Target, the Clr5 domain-containing protein from Sclerotiniaceae: METQTIEFTVEQLLDLHRYWITELFIMDKKSEEEIVNLLHHHQINITSHTLHSYLSNWNLLTPRKR
Starting design, an antibody Fv with each chain numbered sequentially from its first residue: VH: QVQLQESGPGLVKPSETLSLTCTVSGGSISNDRYFWGWIRQPPGKGLEWIGSIYYTGITGYNPSLKSRVTISVDTSKNQFSLKMNSMTAADTAVYYCARGSALRVRPGSPEYTPAIDYWGQGTLVTVSS VL: QSALTQPPSVSGAPGQRVAISCTGSSAYIGAGNPVHWYQQLPRTAPKLLIYGGSNRPSGVPDRFSGSQSGTSASLVITGLQPEDEADYFCQSYEFSILSFVFGTGTKVTVL

Computed backbone of the complex, before any changes:
């Protein structure tokens, strides 16, 4: 029986704070770089490529119009 | 309108396992906005966070307790639970379940952090032989 | 877990002003990490009193106010009333470990 969590992965931390990140990106219109820097301030060490991938998976990227 | 209610034994023998359940009513536990937590308070002392769980099952634990604590969630029953092994007299406390909510400080600001907006009534757990 | 430090007690007569400090490192009190406050009346569960450093939930009287600057936060009670006699806790959050970090607590005594 696993009774402890030793460390969160970056993926888990992003999923757990999805509401916060979504508010920053959509409502506050922060750039991905600004969000990465804020996450680093809180010891969540991600790359901008990783963040971009999550924003895409959450359907938060603006669809291109033609 | 959300209510949290602790249930479980009020007396635990030394070295045994505490098992508590929190039943959530007036709202769904399955929500990506909330964390569900356990907090304890020894008589006459301060508040100690034990751990929190997201409805997907991901948990965070107080490092000083994590070797003997398990928190779990049952979304079908709208409940989350605490198990704490190897209880001692130092673990005598009121145990609270709680909802953590990401409360926005102001529009257009990245400044928000989870706060506890609902607390259960608390249940006294006494560890005595 | 590094504590948020509060004075153990403060006291005042009815109608007076009392202030409770909460100090920590920039990891706990700073930009992007506003502090919350809880009131715990005798023999009851805590309740949220102030969130985000200065915001009052519905039903909290305006004699309670909060402010935050640098690595310090403050809860002020003006017009102190007998029912304000309680324990008060500040709280911050550590994102990387999902930690709710509570202050050491302050007992307010109404003389």
């Amino acid at each position: 029986m696993e009774t402890q969590t030793i460390e969160f992965t970056v993926e888990q931390l992003l999923d757990l704070h999805r509401y916060w990140i979504t508010e920053l990106f959509i409502m506050d219109k922060k750039s991905e770089e600004e969000i990465v820097n804020l996450l680093h301030h809180h010891q969540i060490n991600i790359t901008s490529h990783t963040l971009h991938s999550y924003l895409s998976n959450w359907n938060l990227l603006t669809p291109r119009k033609r | 309108q959300v209510q949290l209610q602790e249930s479980g034994p009020g007396l635990v023998k030394p070295s045994e396992t505490l098992s508590l359940t929190c039943t959530v009513s007036g709202g769904s536990i399955s929500n990506d906005r909330y964390f569900w937590g356990w907090i304890r308070q020894p008589p006459g002392k301060g508040l100690e966070w034990i751990g929190s769980i997201y409805y997907t099952g991901i948990t965070g634990y107080n490092p000083s307790l994590k070797s003997r604590v398990t928190i779990s969630v049952d979304t079908s029953k709208n409940q989350f639970s605490l198990k704490m092994n190897s209880m001692t007299a130092a673990d005598t406390a009121v145990y609270y379940c709680a909802r953590g909510s990401a409360l926005r400080v102001r529009p257009g600001s990245p400044e928000y952090t989870p706060a506890i907006d609902y607390w259960g009534q608390g249940t006294l757990v006494t560890v005595s032989s | 877990q590094s504590a948020l430090t509060q004075p153990p007690s403060v006291s005042g007569a009815p109608g007076q002003r009392v202030a409770i400090s909460c100090t920590g490192s920039s990891a706990y009190i700073g930009a992007g990490n506003p502090v919350h406050w809880y009131q715990q009346l005798p023999r009851t569960a805590p309740k949220l009193l102030i969130y985000g450093g200065s915001n009052r939930p519905s039903g909290v009287p305006d004699r309670f106010s909060g402010s935050q600057s640098g690595t310090s936060a403050s809860l002020v009670i003006t017009g102190l009333q007998p029912e304000d006699e309680a324990d008060y806790f500040c709280q911050s959050y550590e994102f990387s470990i999902l930690s709710f970090v509570f202050g050491t607590g302050t007992k307010v005594t109404v003389l």
Every structure and every outcome described here is computed by a structure prediction model, and none has been tested in the laboratory.

What happens when three loop residues change together: VH Asp32Gly in CDR-H1, VH Ala102Ser in CDR-H3 and VL Ser96Phe in CDR-L3?

Result: Predicted affinity stays about level, so the starting design remains the best design so far. VH residues 32 and 102 only graze target Tyr19 before and after. VL Ser96 packs on target Gln43, whereas Phe96 lightly touches Phe8, Leu13, His17 and His42. The pose shifts: VH Glu111 gains a hydrogen bond to His42, but VH Ile58 loses its packing on Leu16 and VL Tyr93 its hydrogen bond to His17. These gains and losses may roughly cancel.

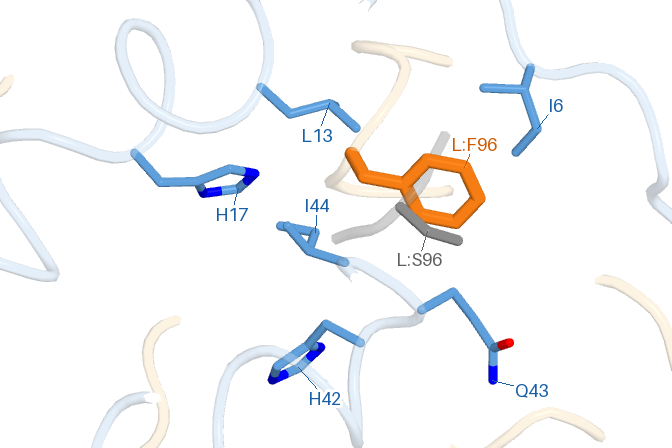
Close-up of VL Ser96Phe, with the old side chain in gray, the new one in orange and target residues including Leu13, His17, His42 and Gln43 in blue. The close-ups each come from a single predicted structure, whose polar contacts are dashed; the text follows the consensus of the predictions, so the two can differ.

Can two CDR-H3 residues and one in CDR-L1 be exchanged at once, as VH Pro110Val + VH Tyr112Val + VL Asn33His?

Result: This mutant performs about as well in silico as the best design so far, which stays in place. VH Tyr112 packs on target Trp20; the smaller Val112 packs on Leu24 and Leu38 instead. The backbone of VH Val110 hydrogen-bonds to Asp28, and VL His33 packs on His42 and hydrogen-bonds to it. New contacts probably make up for the lost aromatic one, though the three substitutions cannot be separated.

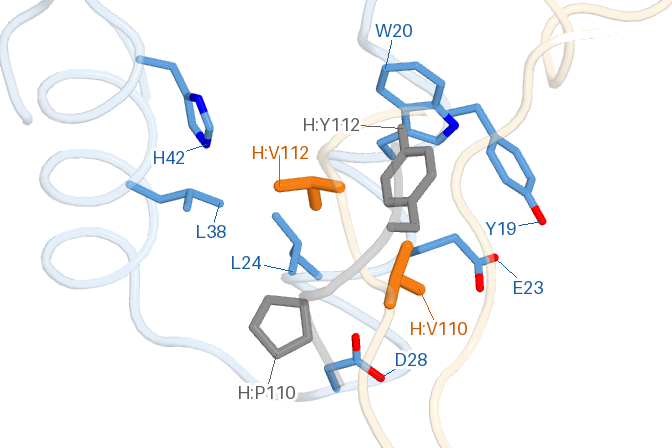
Close-up of VH Tyr112Val and VH Pro110Val, with target residues including Trp20, Leu24, Asp28 and Leu38.

What does a long, charged side chain do late in CDR-H3, in the single substitution VH Pro114Arg?

Result: It is predicted to impair binding, and the best design so far is kept. Pro114 has no steady contact with the target, and the model cannot place the mutant's interface with confidence. Contacts therefore don't explain the drop; perhaps the loop has little room for a side chain as large and charged as arginine.

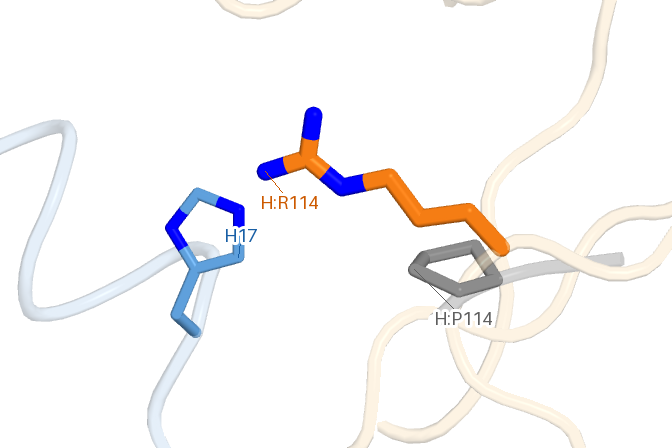
Close-up of VH Pro114Arg, with the mutant laid onto the earlier design's pose and target His17 drawn.

How much does the aromatic ring in CDR-H1 matter, if VH Phe35Leu is made alone?

Result: Very little, by this prediction: the mutant ranks level with the best design so far and does not replace it. Phe35 packs on target Leu16, and the smaller Leu35 has no steady contact. Elsewhere, VL Ser96 lets go of Gln43, while the backbones of VL Ser26 and VL Gly32 gain hydrogen bonds to His41 and His42. Those new bonds may offset the lost packing.

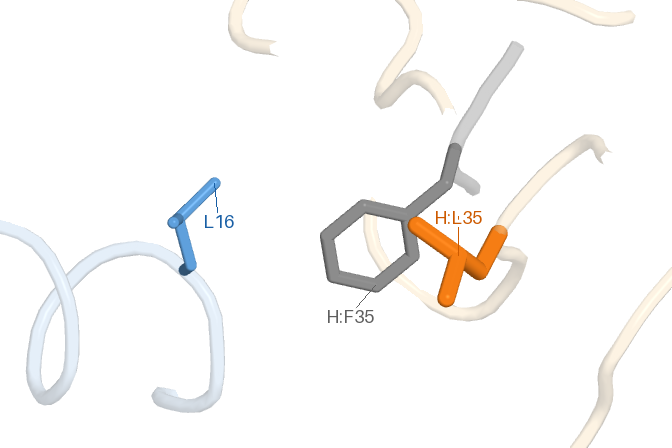
Close-up of VH Phe35Leu beside target Leu16.

Does the end of CDR-H2 respond to a change from an aromatic to a flexible side chain, VH Tyr61Met?

Result: Predicted affinity is essentially unchanged, and the best design so far stands. Tyr61 makes no steady contact with the target, and Met61 merely brushes Glu7. A residue so marginal to the interface probably has little influence on it.

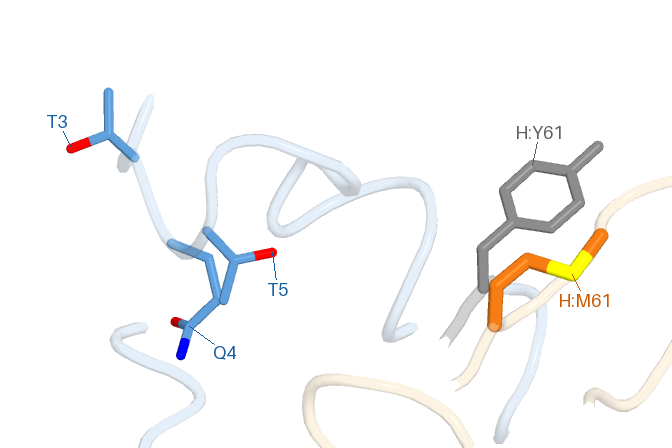
Close-up of VH Tyr61Met, with target residues Thr3, Gln4 and Thr5.

What if VH Pro114Arg in CDR-H3 is paired with a new acidic residue in CDR-L1, VL Gly32Asp?

Result: The pair is predicted to destabilize the complex, so neither substitution is carried forward. VL Gly32 lies lightly against target His42, and VH Pro114 touches nothing steadily. With both changed, the model gives no trustworthy placement. VH Pro114Arg is already unfavorable alone, so the share due to VL Asp32 stays unknown.

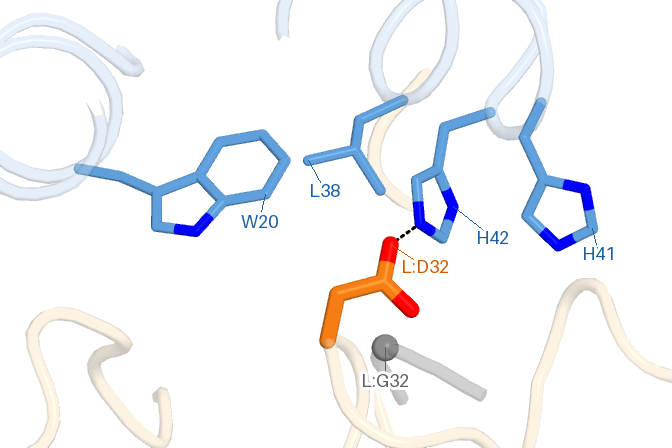
Close-up of VL Gly32Asp, with target residues Trp20, Leu38, His41 and His42.

Can CDR-H1 give up a ring while CDR-H2 gains one, as VH Phe35Leu + VH Gly60Phe?

Result: The double mutant underperforms the best design so far in silico, and that design is retained. Phe35 packs on target Leu16 and Gly60 just reaches Phe8; in the mutant, neither position can be placed reliably. Since VH Phe35Leu alone is about neutral, suspicion falls on Phe60, whose bulk may not fit where glycine sits, but no mutant tests it alone.

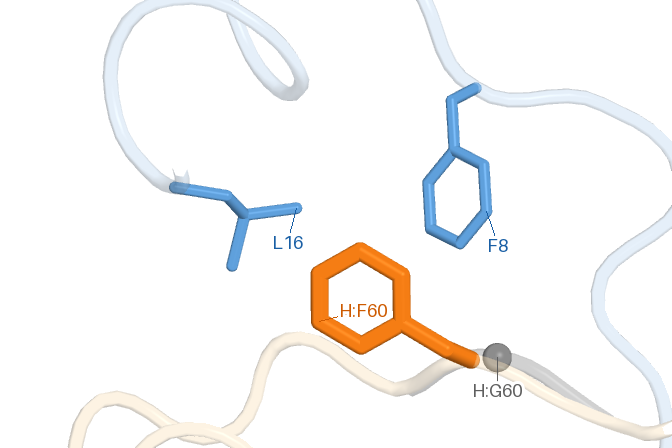
Close-up of VH Gly60Phe, with the mutant laid onto the earlier design's pose and target residues Phe8 and Leu16 drawn.

What follows from VH Asp32Ser in CDR-H1 combined with VL Ser96Phe + VL Phe100Tyr in CDR-L3?

Result: Predicted affinity rises sharply, and this mutant, with all three substitutions, becomes the best design so far. VH Asp32 only grazes target Tyr19, while Ser32 packs on Arg18. VL Ser96 packs on Gln43, while Phe96 packs on Leu13, His17 and His42. VL residue 100 has no steady contact either way. In the shifted pose, VH Tyr54 and VH Thr56 both gain hydrogen bonds to Asp15, Tyr54 through the aspartate's backbone. In exchange, VH Arg104 loses its salt bridge with Glu23, and VL Tyr93 its hydrogen bond to His17. The broader aromatic packing of Phe96 is a likely contributor, but the credit belongs to the trio.

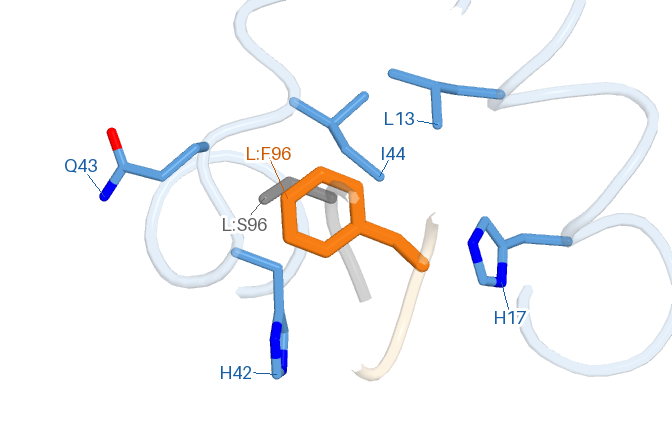
Close-up of VL Ser96Phe, with target residues including Leu13, His17, His42 and Ile44.

Does a CDR-H3 residue that points at nothing on the target still matter, when VH Leu103Lys swaps a greasy side chain for a charged one?

Result: The substitution is predicted to improve binding, by a clear margin, and Lys103 joins the best design so far. Neither Leu103 nor Lys103 has a steady contact with the target, so the contacts do not explain the gain.

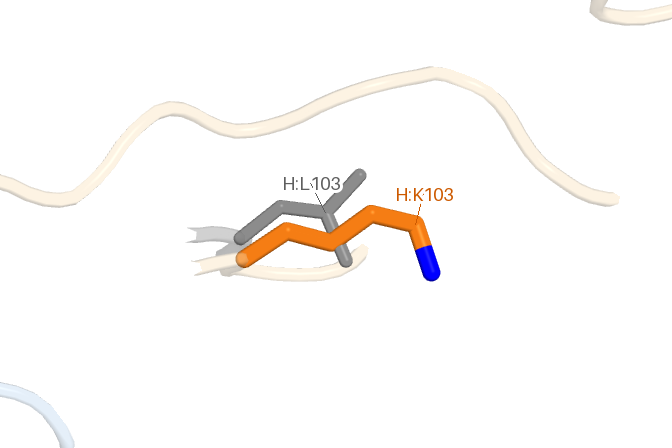
Close-up of VH Leu103Lys, where no target residue is close enough to be drawn.

How does VH Pro114Arg behave now that the surrounding design has changed?

Result: It is predicted to destabilize the complex severely, and proline stays. As before, Pro114 has no steady target contact, and the mutant has no dependable pose. The contacts are again silent on the cause, though arginine's size and charge may be poorly tolerated in this part of the loop.

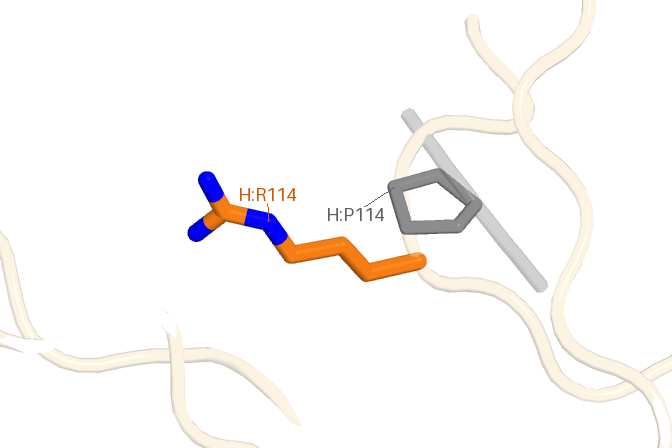
Close-up of VH Pro114Arg, with the mutant laid onto the earlier design's pose and no target residue close enough to be drawn.

Can CDR-H2 accept two substitutions in its center, VH Thr56Pro + VH Ile58Leu?

Result: Predicted affinity falls steeply, and the best design so far is unchanged. Thr56 hydrogen-bonds to target Asp15 and packs on it, while Ile58 packs on Phe8, Gln12, Asp15 and Leu16. The mutant's interface cannot be placed with confidence. Proline's side chain cannot form threonine's hydrogen bond, which may account for part of the loss; the effect of Leu58 is not isolated.

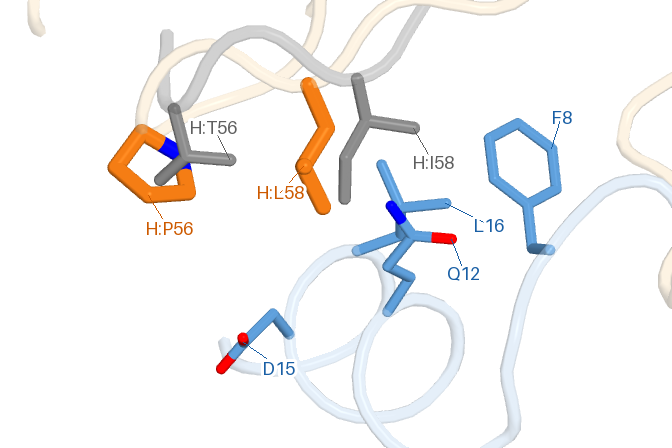
Close-up of VH Ile58Leu and VH Thr56Pro, with target residues Phe8, Gln12, Asp15 and Leu16.

What does VL Leu98Thr do in CDR-L3, as the only change?

Result: The mutant underperforms in silico by a wide margin, and Leu98 is kept. Leu98 packs on target Phe8 and Leu16, a greasy patch. With threonine there, the model finds no reliable pose. Threonine is smaller and more polar, so it is probably a weaker partner for those two side chains.

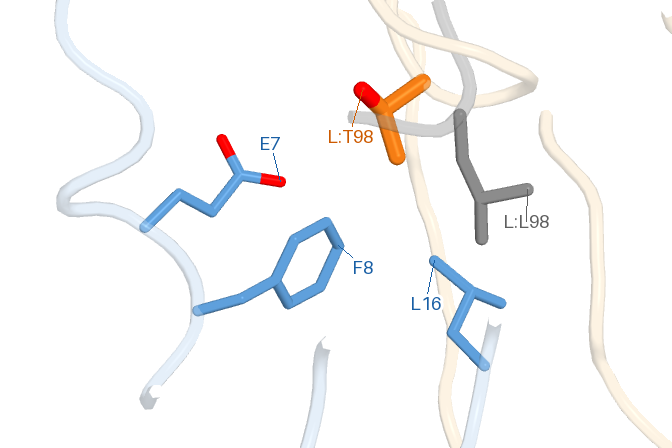
Close-up of VL Leu98Thr, with the mutant laid onto the earlier design's pose and target residues Glu7, Phe8 and Leu16 drawn.

Is there space for a large aromatic residue in the middle of CDR-H3, as VH Ser109Tyr?

Result: Binding is predicted to be impaired, and the best design so far holds. Ser109 lightly touches target Asp28, and Tyr109 has no steady contact. VH Arg104 regains its salt bridge with Glu23, and VL Ile97 packs on Phe8. Against that, VH Ser32 loses its packing on Tyr19, VH Thr56 its packing on Asp15, and VH Glu111 its hydrogen bond to His42. The bulk of tyrosine may be what disturbs these neighbors.

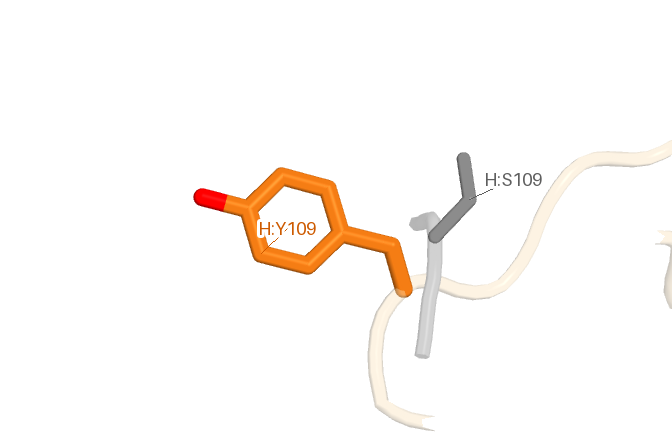
Close-up of VH Ser109Tyr, where no target residue is close enough to be drawn.

What if CDR-H3 is trimmed and CDR-L3 gains a positive charge, through VH Ala102Gly + VL Phe96Arg?

Result: The double mutant is predicted to bind far more weakly, and neither substitution is kept. VH Ala102 packs on target Tyr19, a contact Gly102 lacks. VL Phe96 packs on His42 and Ile44, while Arg96 packs on Gln43. The pose shifts, VH Ser32 loses Arg18 and Tyr19, and VH Thr56 loses its hydrogen bond to Asp15. A regained salt bridge between VH Arg104 and Glu23 does not compensate. Arginine lacks the aromatic ring that suits this site, a plausible part of the cause.

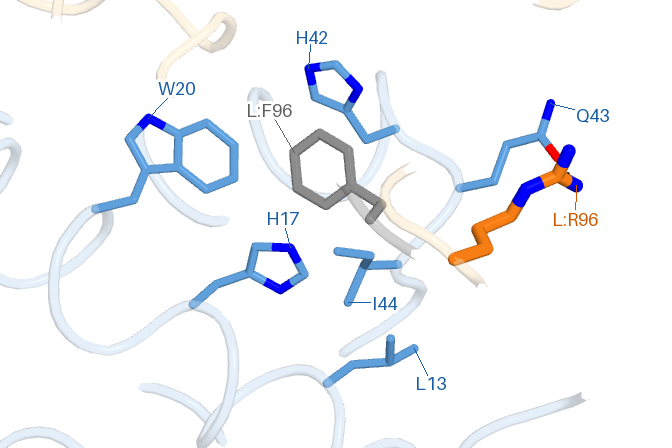
Close-up of VL Phe96Arg, with target residues including His17, His42, Gln43 and Ile44.

Can leucine stand in for both neighboring rings of CDR-L3, as VL Phe95Leu + VL Phe96Leu?

Result: Predicted affinity drops heavily, and both phenylalanines remain. Phe95 packs on target His17 and Trp20, and Phe96 on His42 and Ile44. In the mutant, neither leucine has a reliable placement. Leucine is greasy but not aromatic, which suggests that the rings matter here, though the two positions are not tested separately.

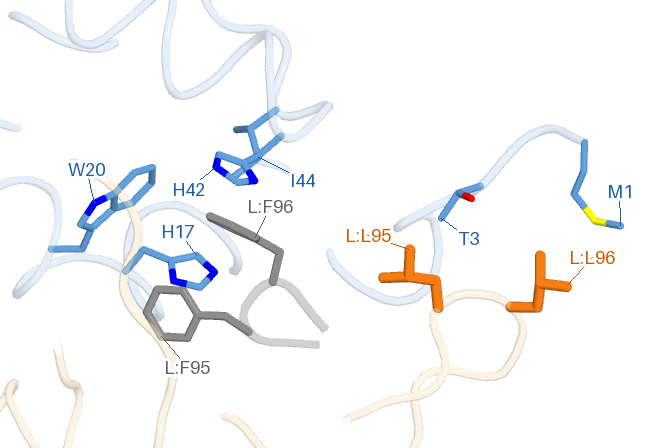
Close-up of VL Phe95Leu and VL Phe96Leu, with the mutant laid onto the earlier design's pose and target residues including His17, Trp20, His42 and Ile44 drawn.

What do two small polarity changes in CDR-H3 achieve together, VH Ala102Ser + VH Tyr112Phe?

Result: The pair clearly outperforms the best design so far in silico, and both substitutions are carried forward. Ser102 packs on target Tyr19 just as Ala102 does. Phe112 keeps tyrosine's packing on Tyr19, Trp20 and Glu23 but gives up its hydrogen bond to Glu23. VH Arg104 now forms a salt bridge with Glu23, and this charge pairing may repay the lost bond. The two substitutions share the credit.

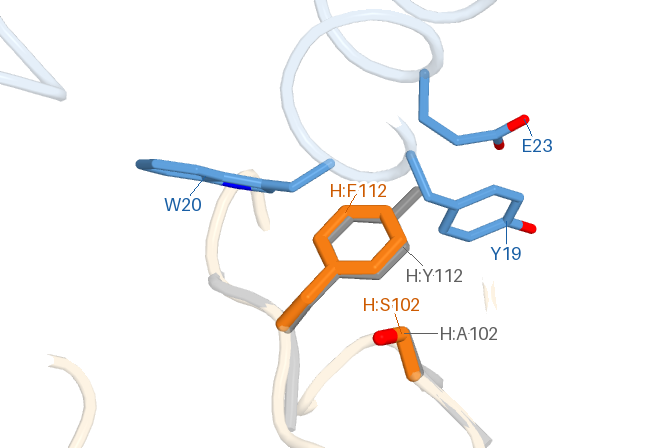
Close-up of VH Tyr112Phe and VH Ala102Ser, with target residues Tyr19, Trp20 and Glu23.

This last mutant is the best design overall, predicted to bind far better than the starting one. It carries VH Asp32Ser, Ala102Ser, Leu103Lys and Tyr112Phe, and VL Ser96Phe and Phe100Tyr: VH: QVQLQESGPGLVKPSETLSLTCTVSGGSISNSRYFWGWIRQPPGKGLEWIGSIYYTGITGYNPSLKSRVTISVDTSKNQFSLKMNSMTAADTAVYYCARGSSKRVRPGSPEFTPAIDYWGQGTLVTVSS VL: QSALTQPPSVSGAPGQRVAISCTGSSAYIGAGNPVHWYQQLPRTAPKLLIYGGSNRPSGVPDRFSGSQSGTSASLVITGLQPEDEADYFCQSYEFFILSYVFGTGTKVTVL

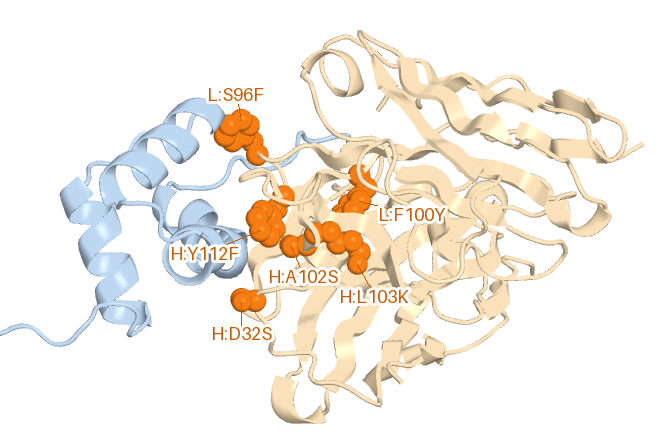
The whole final complex, with the target in pale blue, the binder in pale orange and the side chains that differ from the start as orange spheres.

What, then, does this target want from a binder?

The predictions favor greasy side chains against target Phe8 and Leu16. VL Leu98 is the best supported, since threonine alone is costly there. VH Ile58 packs on the same patch, but its only replacement came alongside another change. VH Phe35 also rests on Leu16, yet leucine alone is about neutral.

They favor aromatic rings at VL 95 and 96, facing His17, Trp20, His42 and Ile44. Phe96 appears in a neutral mutant as well as a much improved one, so its value depends on its surroundings. At VH 112, phenylalanine keeps the packing on Tyr19 and Trp20 in the final design.

Polar and charged partners suit the acidic residues: VH Tyr54 and Thr56 at Asp15, and VH Arg104 at Glu23 and Asp28. The Glu23 salt bridge also appears in mutants predicted to be weaker, so it is not enough alone.

What to avoid is clearest at VH Pro114, where arginine is unfavorable in both backgrounds. Tyrosine at VH 109 is also best avoided, and phenylalanine at VH 60 is suspect. VH Lys103 is favored for reasons the contacts do not show.